# Nanobody design against a *Pseudomonas* toxin 44 domain protein

The surface covered by the nanobody was a mostly helical patch on a Bacterial toxin 44 domain-containing protein from *Pseudomonas*. Its helices presented a mix of nonpolar, polar and charged side chains, alongside a short glycine-phenylalanine-serine loop and another loop carrying adjacent tryptophans.

Target sequence, possibly a single domain of the protein: MANPITPPGVSVDENMATAFHKKNVLKAGSAFMYSWFYTQVRNRGPWDYKQISKEYEAFGNFHYGAVGIAAGFSEEVLLRAAGLAQTRAGTDKPEFGRWWGDAPFGDDPVDQYWIKKGISYARFRNY

Starting nanobody: QVQLQESGGGLVQPGGSLRLSCAASGTTTDLLGVGWYRQAPGKERELVASIFFFVFTTYAESVEGRFTISRDNVKNTLYLQMNSLKPEDTAMYYCRDIITNSWGQGTQVTVSS

In silico complex, binder last:
Amino acid sequence: MANPITPPGVSVDENMATAFHKKNVLKAGSAFMYSWFYTQVRNRGPWDYKQISKEYEAFGNFHYGAVGIAAGFSEEVLLRAAGLAQTRAGTDKPEFGRWWGDAPFGDDPVDQYWIKKGISYARFRNY
Amino acid sequence: QVQLQESGGGLVQPGGSLRLSCAASGTTTDLLGVGWYRQAPGKERELVASIFFFVFTTYAESVEGRFTISRDNVKNTLYLQMNSLKPEDTAMYYCRDIITNSWGQGTQVTVSS
């Protein structure tokens, strides 16, 4: 699968570093990290790249996974949170399951794929 | 390795209330995805209520409006407030850390005249 198209002026590596710095240098607490991260990735948040163009949807999921790992969240939390977000958007999902159940946790399998790629990227970068 | 301990179950009359508690202990748990499940005799275990990321709640249709899930971040404790109880709510109630797939031992709730 080809690399996802990246929005102009956006750096995954910079945003990973920002998230890592908050968690590990500034020692931000768990509640702050969860609130901050949600604010960044939510619909119409600064890191909701699919709102710019649908072509960035794959990048958005990749970015979410990568930055989420750098922020200190587990793969399990990130994948289930994406499923919860899909459920709250009101999508019909019998075949996608529930965020508290088995994969893909209520999320589109394509979105889960790109999130995992972002997770792998962050892990490769030693986050 | 989170350890979960439920309490607060008991016998109550229809229309009554109970508050279940689930105390979490262990080396590192934020309880980011937690829920209450129940299992009535002869039935499968079902999700009753859940809370994710401290704020996103889910309720089974059969309990919505009557049950409220909440948490105390300082005590690391999950609660289920059960109001307007019905005989159909009779079950063993379990708390679960969905992220780690950890379960408590359960607490019995019995609703009868």
């Amino acid at each position: 699968m080809a690399n996802p198209i990246t929005p102009p002026g956006v750096s995954v590596d910079e945003n990973m570093a920002t998230a890592f710095h908050k968690k590990n240098v500034l020692k931000a607490g768990s509640a702050f990290m969860y609130s901050w991260f949600y604010t960044q990735v939510r619909n119409r948040g600064p890191w909701d790249y699919k709102q710019i163009s649908k072509e960035y949807e794959a990048f958005g999921n990749f970015h979410y996974g990568a930055v989420g790992i750098a922020a200190g969240f587990s793969e399990e939390v990130l994948l289930r949170a994406a499923g919860l977000a899909q459920t709250r958007a009101g999508t019909d999902k019998p075949e996608f399951g529930r965020w508290w159940g088995d994969a893909p946790f209520g999320d589109d399998p394509v979105d889960q794929y790109w999130i995992k790629k972002g997770i792998s990227y962050a892990r490769f970068r030693n986050y | 390795q989170v350890q979960l301990q439920e309490s607060g179950g008991g016998l109550v009359q229809p229309g009554g209330s109970l508050r279940l508690s689930c105390a979490a202990s262990g080396t590192t748990t934020d309880l980011l995805g937690v829920g209450w499940y129940r299992q009535a005799p002869g039935k499968e275990r079902e999700l009753v209520a859940s809370i994710f990321f401290f704020v996103f709640t889910t309720y089974a249709e059969s309990v919505e409006g009557r049950f409220t899930i909440s948490r105390d971040n300082v005590k690391n404790t999950l609660y289920l407030q059960m109001n307007s109880l019905k005989p159909e709510d009779t079950a063993m109630y379990y708390c679960r850390d969905i992220i780690t797939n950890s379960w408590g031992q359960g607490t019995q709730v019995t609703v009868s005249s």

Residues are numbered sequentially along each chain, without an antibody numbering scheme. All structures and binding outcomes here were predicted by computer, and none was measured. Each trial made one mutation in the reference, meaning the best design up to that point, and was compared with it.

## Trial 1: Ile98Met

Ile98Met, in CDR3, decreased predicted affinity. Neither the starting design nor the variant could be placed reliably on the target, so the comparison was uncertain and no contact could explain it. The starting design remained the reference.

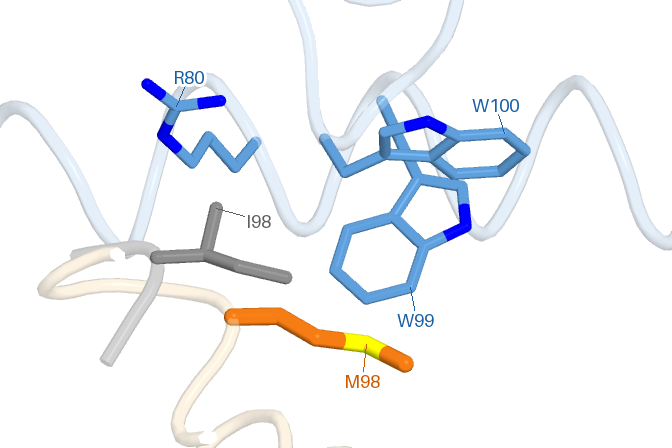
Ile98Met near target Arg80, Trp99 and Trp100, with the old side chain in gray, the new one in orange and target residues in blue. These views use one predicted model apiece and draw its polar contacts as dashes; only those that persist from model to model count as bonds in the text.

## Trial 2: Asp30Gly

Predicted affinity decreased with Asp30Gly in CDR1. The mutation removed a negative charge and gave the backbone more freedom, but with no dependable binding geometry before or after, the result was tentative and its cause unknown.

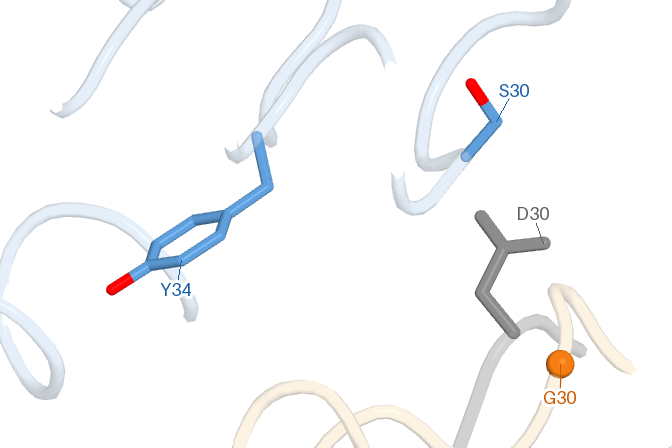
Asp30Gly with target Ser30 and Tyr34.

## Trial 3: Ile99Gln

Ile99Gln, in CDR3, increased predicted affinity and became the reference. With isoleucine the binder had no well-defined position, whereas with glutamine it settled against a target loop. Binder Gln99 hydrogen-bonded to the backbone of target Gly72 and Ser74, also bonded to the Ser74 side chain, and lay against Phe73 and Ser74.

A glutamine amide can both donate and accept hydrogen bonds, which an isoleucine side chain cannot. Pairing with the loop's exposed polar groups probably gave the binder an anchor.

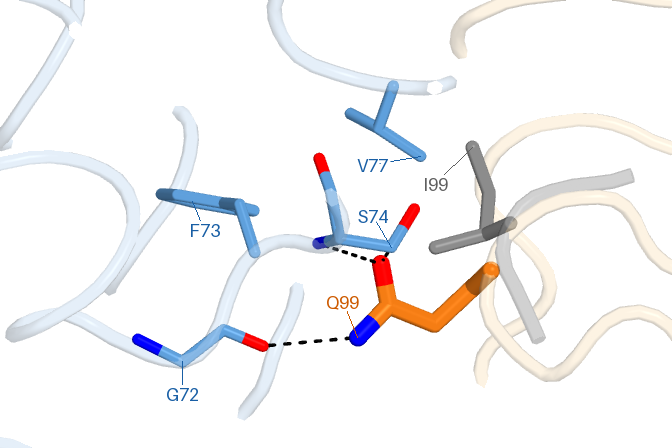
Ile99Gln with target Gly72, Phe73, Ser74 and Val77, the earlier binder superimposed on the new pose.

## Trial 4: Thr58Ala

An increase in predicted affinity followed Thr58Ala in CDR2, and the mutation was carried forward with Ile99Gln. Both threonine and alanine rested against target Trp99 and Trp100, so the contacts alone did not explain the gain. A small methyl group may have fitted beside the indole rings more easily, with no hydroxyl to bury.

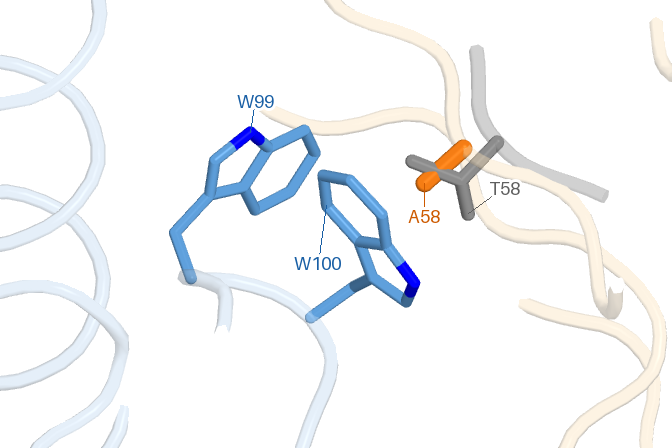
Thr58Ala beside target Trp99 and Trp100.

## Trial 5: Gln99Val

Gln99Val decreased predicted affinity sharply. In the reference, the glutamine hydrogen-bonded to target Gly72 and Ser74 and touched Phe73 and Val77, while the variant had no reliable placement. Valine is branched and nonpolar like the original isoleucine, and the likely cost was the loss of side-chain hydrogen bonds.

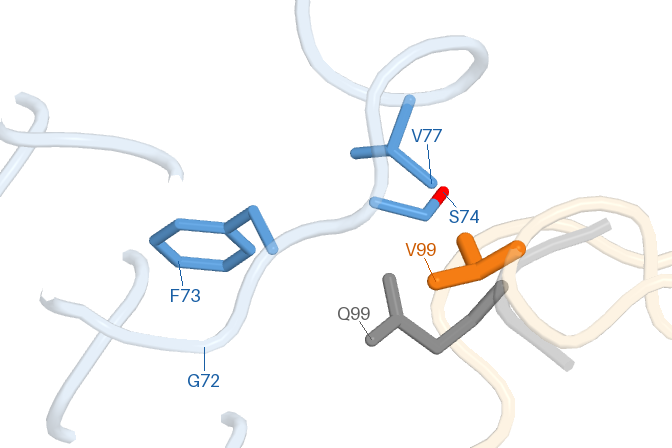
Gln99Val overlaid on the reference pose, with target Gly72, Phe73, Ser74 and Val77.

## Trial 6: Arg96Ser

With Arg96Ser in CDR3, predicted affinity decreased by a large margin. Binder Arg96 had formed a salt bridge with target Glu76, and without it the binding geometry became uncertain. Serine is short and neutral, so it presumably could neither reach the carboxylate nor balance its charge.

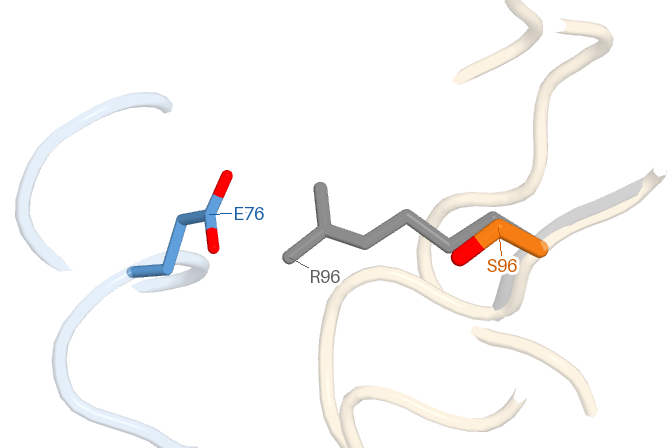
Arg96Ser overlaid on the reference pose, with target Glu76.

## Trial 7: Arg96Trp

Arg96Trp also caused a large decrease in predicted affinity. Tryptophan could not replace the salt bridge to target Glu76, and no convincing complex emerged. Since a small and a bulky neutral residue both fared badly, arginine's charge probably mattered more than its size.

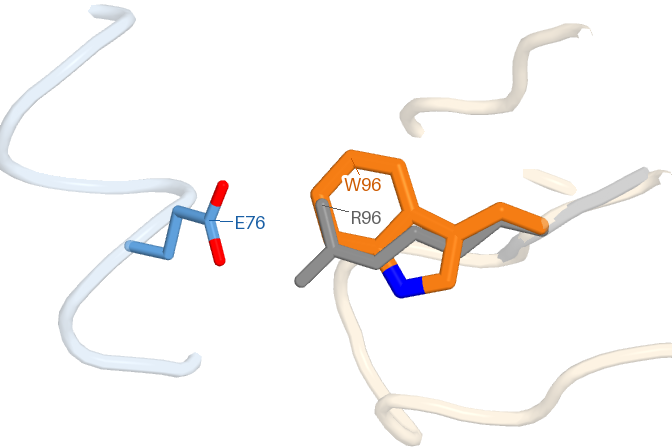
Arg96Trp overlaid on the reference pose, with target Glu76.

## Trial 8: Phe53Val

Phe53Val, in CDR2, left predicted affinity essentially unchanged and was not adopted. The phenylalanine had contacted target Tyr34, Val77 and Ala81, whereas valine reached only Tyr34. Meanwhile, binder Phe54 gained a contact with target Ala31. That gain, together with valine's nonpolar character, may have offset the loss of the ring.

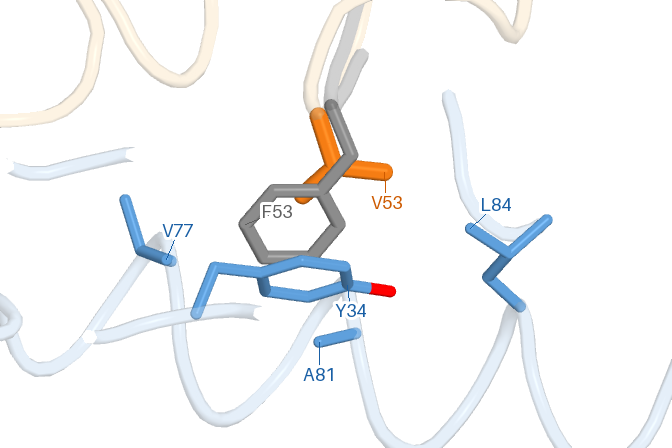
Phe53Val with target Tyr34, Val77, Ala81 and Leu84.

## Trial 9: Phe52Ile

Phe52Ile, in CDR2, decreased predicted affinity. The phenyl ring had lain across target Val77, Arg80, Ala81 and Leu84 on a helix while also touching Trp99. Isoleucine kept only the tryptophan contact. Binder Phe53 picked up target Leu84, but this apparently did not make up for a broad ring bridging the helix and the tryptophan loop.

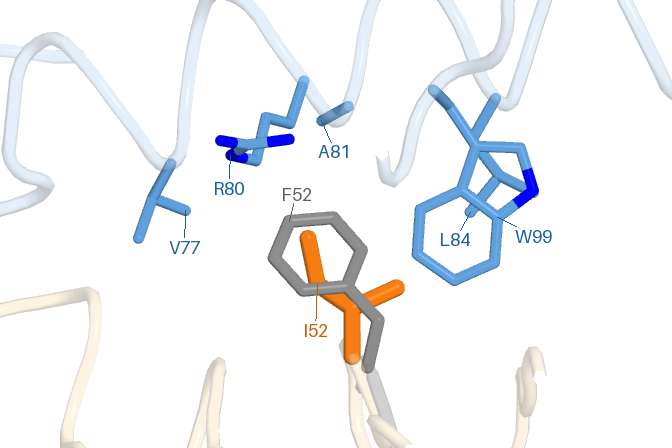
Phe52Ile with target Val77, Arg80, Ala81, Leu84 and Trp99.

## Trial 10: Gln99Leu

Gln99Leu brought a steep decrease in predicted affinity. The glutamine's hold on the target loop from Gly72 to Ser74 gave way to an ill-defined complex. Leucine is close to glutamine in size but has no amide, which suggested that filling the space was not enough without the hydrogen bonds.

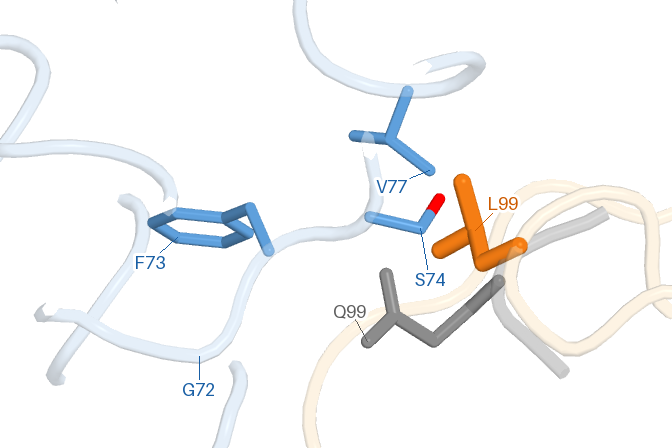
Gln99Leu overlaid on the reference pose, with target Gly72, Phe73, Ser74 and Val77.

## Trial 11: Phe52Val

After Phe52Val, predicted affinity decreased greatly. Where phenylalanine had spanned the target helix and Trp99, the valine variant could not be positioned with confidence. The order at this position was phenylalanine, then isoleucine, then valine, consistent with a site that needed a large nonpolar surface.

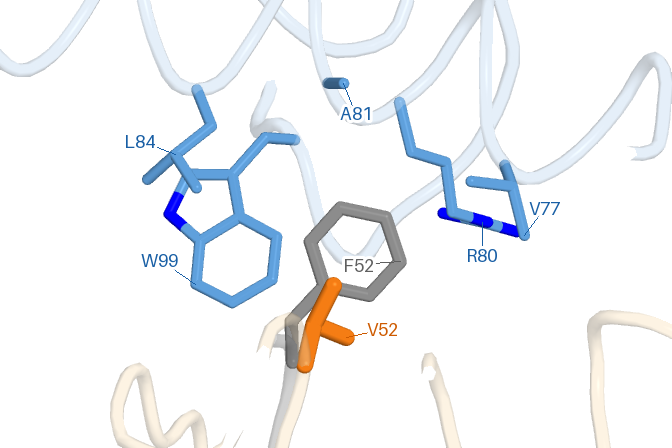
Phe52Val with target Val77, Arg80, Ala81, Leu84 and Trp99.

## Trial 12: Gln99Ala

Gln99Ala strongly decreased predicted affinity. Cutting the side chain back to a methyl removed the amide that had faced target Gly72 and Ser74, and the placement again became unreliable. Alanine was unlikely to crowd the loop, so missing polar contacts were the simplest explanation common to all the replacements here.

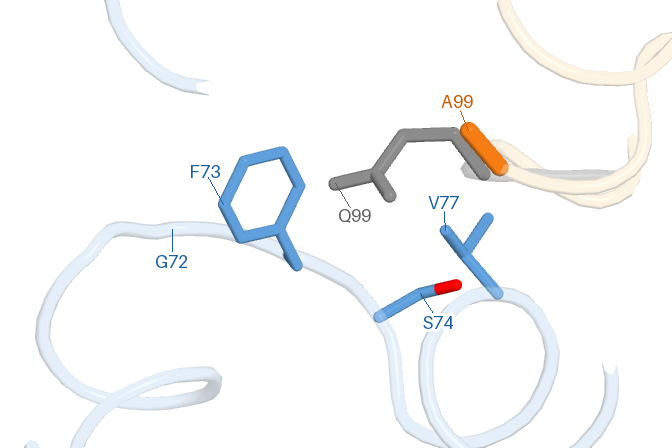
Gln99Ala with target Gly72, Phe73, Ser74 and Val77.

## Trial 13: Ala58Asp

Ala58Asp produced a large decrease in predicted affinity. Alanine had sat against target Trp99 and Trp100, but the aspartate variant yielded no trustworthy arrangement. A carboxylate is costly to strip of water, and the faces of aromatic rings offer it little in return. Together with alanine's advantage over threonine, this pointed to a preference for a small nonpolar residue.

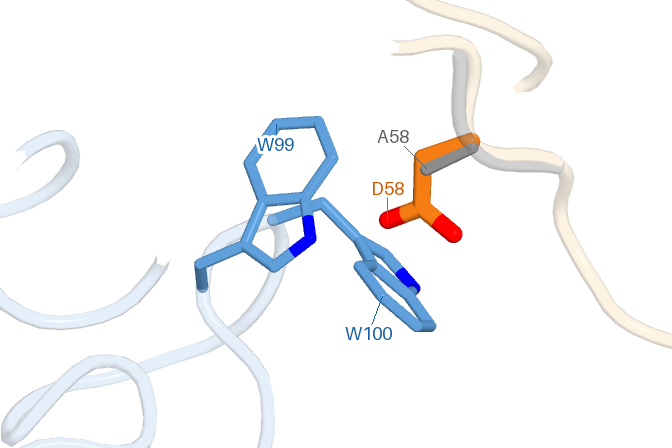
Ala58Asp overlaid on the reference pose, with target Trp99 and Trp100.

## Trial 14: Thr57Ser

With Thr57Ser in CDR2, predicted affinity held about steady, and the reference kept threonine. Either residue only grazed target Trp99, so the methyl group that distinguishes them probably contributed little to the interface.

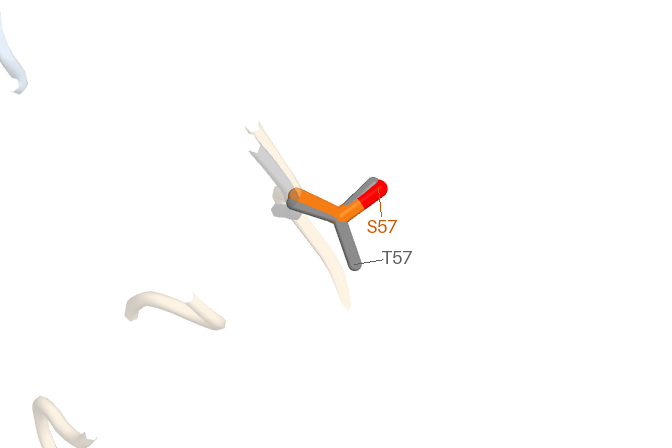
Thr57Ser, with no target residue near enough to be drawn.

## Trial 15: Leu32Tyr

Leu32Tyr, in CDR1, increased predicted affinity and joined Ile99Gln and Thr58Ala in the reference. Leucine had touched only target Phe73. Tyrosine kept that contact and extended to target Ser30 and Val77, while binder Phe54 gained contacts with target Ala31 and Tyr34.

The longer aromatic side chain appeared to fill space between the loop and the neighbouring helices. The benefit could have come from the tyrosine's own contacts, from the closer fit of CDR2, or from both.

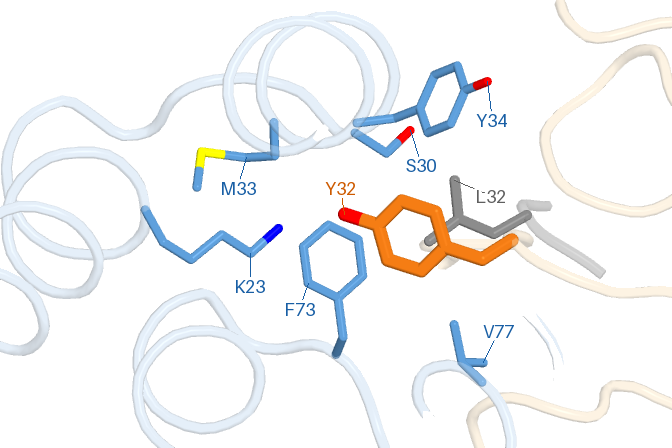
Leu32Tyr with target Lys23, Ser30, Met33, Tyr34, Phe73 and Val77.

## Trial 16: Phe56Ser

Phe56Ser, in CDR2, led to a decrease in predicted affinity. The ring had pressed against target Leu84, Arg88 and Trp99. Serine still touched Leu84 and Trp99 and formed a hydrogen bond to Arg88. That bond, which would have to compete with water, seemed to be worth less than the broad contact of an aromatic ring.

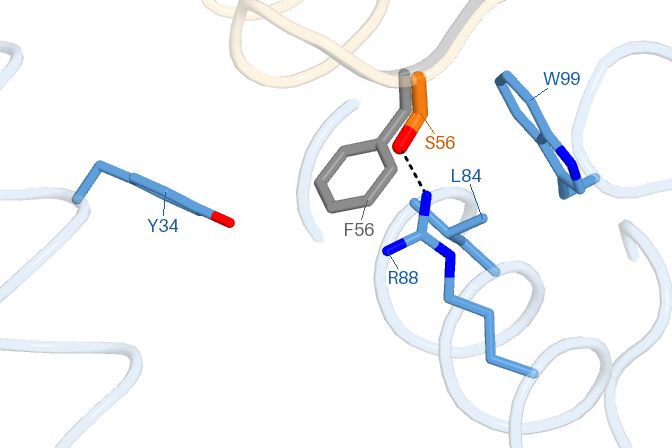
Phe56Ser with target Tyr34, Leu84, Arg88 and Trp99.

## Trial 17: Phe53Asn

Phe53Asn decreased predicted affinity severely. The phenylalanine had covered target Tyr34, Val77 and Ala81, and with asparagine the binder had no clear placement. Valine had been tolerated here, although before Leu32Tyr was added. Because valine and asparagine are similar in size, a polar amide on a largely nonpolar patch was the more likely problem.

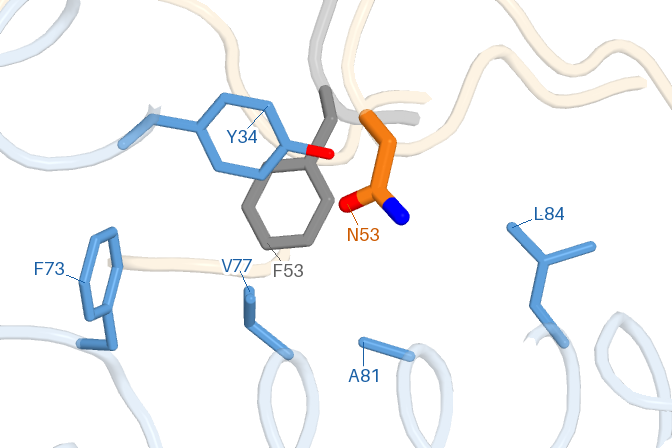
Phe53Asn with target Tyr34, Phe73, Val77, Ala81 and Leu84.

## Trial 18: Ser50Leu

Ser50Leu, in CDR2, gave a large increase in predicted affinity and was kept. Serine had made only glancing contact with target Trp99 and Trp100, whereas leucine nestled against both. The longer nonpolar side chain probably closed a gap and shielded the indole rings from water, complementing binder Ala58 on the same pair.

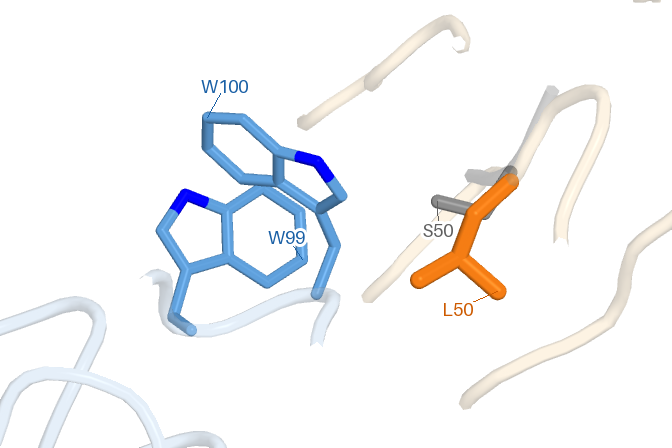
Ser50Leu beside target Trp99 and Trp100.

## The final design: Leu32Tyr, Ser50Leu, Thr58Ala and Ile99Gln

The best design carried these four mutations. Its predicted affinity was greatly increased over that of the starting nanobody, and its interface was modelled with confidence.

Final sequence: QVQLQESGGGLVQPGGSLRLSCAASGTTTDLYGVGWYRQAPGKERELVALIFFFVFTAYAESVEGRFTISRDNVKNTLYLQMNSLKPEDTAMYYCRDIQTNSWGQGTQVTVSS

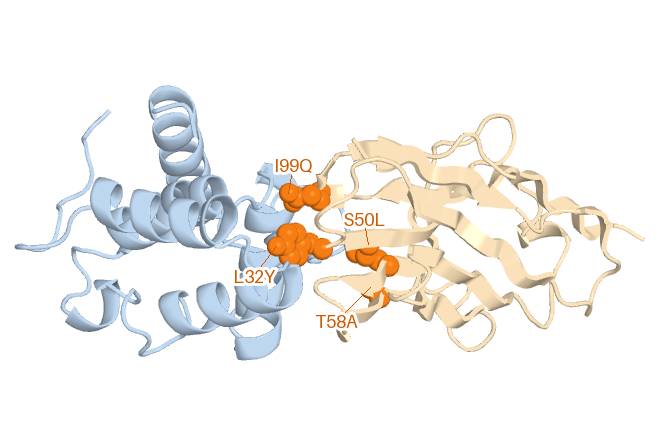
The whole final complex, with the target in pale blue, the binder in pale orange and the side chains that differ from the start as orange spheres.

## What this target wants from a binder

The predictions favored specific polar anchors in CDR3. Binder position 99 was best served by glutamine, hydrogen-bonded to the target loop at Gly72 and Ser74, and position 96 by arginine, paired with target Glu76. Arg96 also lay near the like charge of target Arg80 in the final model, but both neutral replacements tried earlier had fared far worse.

Across the helices, the predictions favored aromatic and nonpolar side chains. Binder Phe52 bridged the helix around target Ala81 to Trp99, binder Phe56 covered target Leu84 and Arg88, and binder Tyr32 reached target Ser30, Phe73 and Val77. Binder position 53 appeared to need nonpolar character more than a ring.

At target Trp99 and Trp100, the preference was for nonpolar residues sized to the space: leucine at binder position 50 and alanine at 58. Position 57 accepted threonine or serine. Binder Phe54 and framework Leu47 also touched the target but were never varied. In the final model, binder Asp30 formed a salt bridge with target Lys23 and binder Ile98 lay against target Glu76, although both had been tested only while the geometry was uncertain.

The changes to avoid, on these predictions, were aliphatic residues at binder position 99, loss of the positive charge at 96, smaller side chains at 52, serine at 56, asparagine at 53 and a negative charge at 58.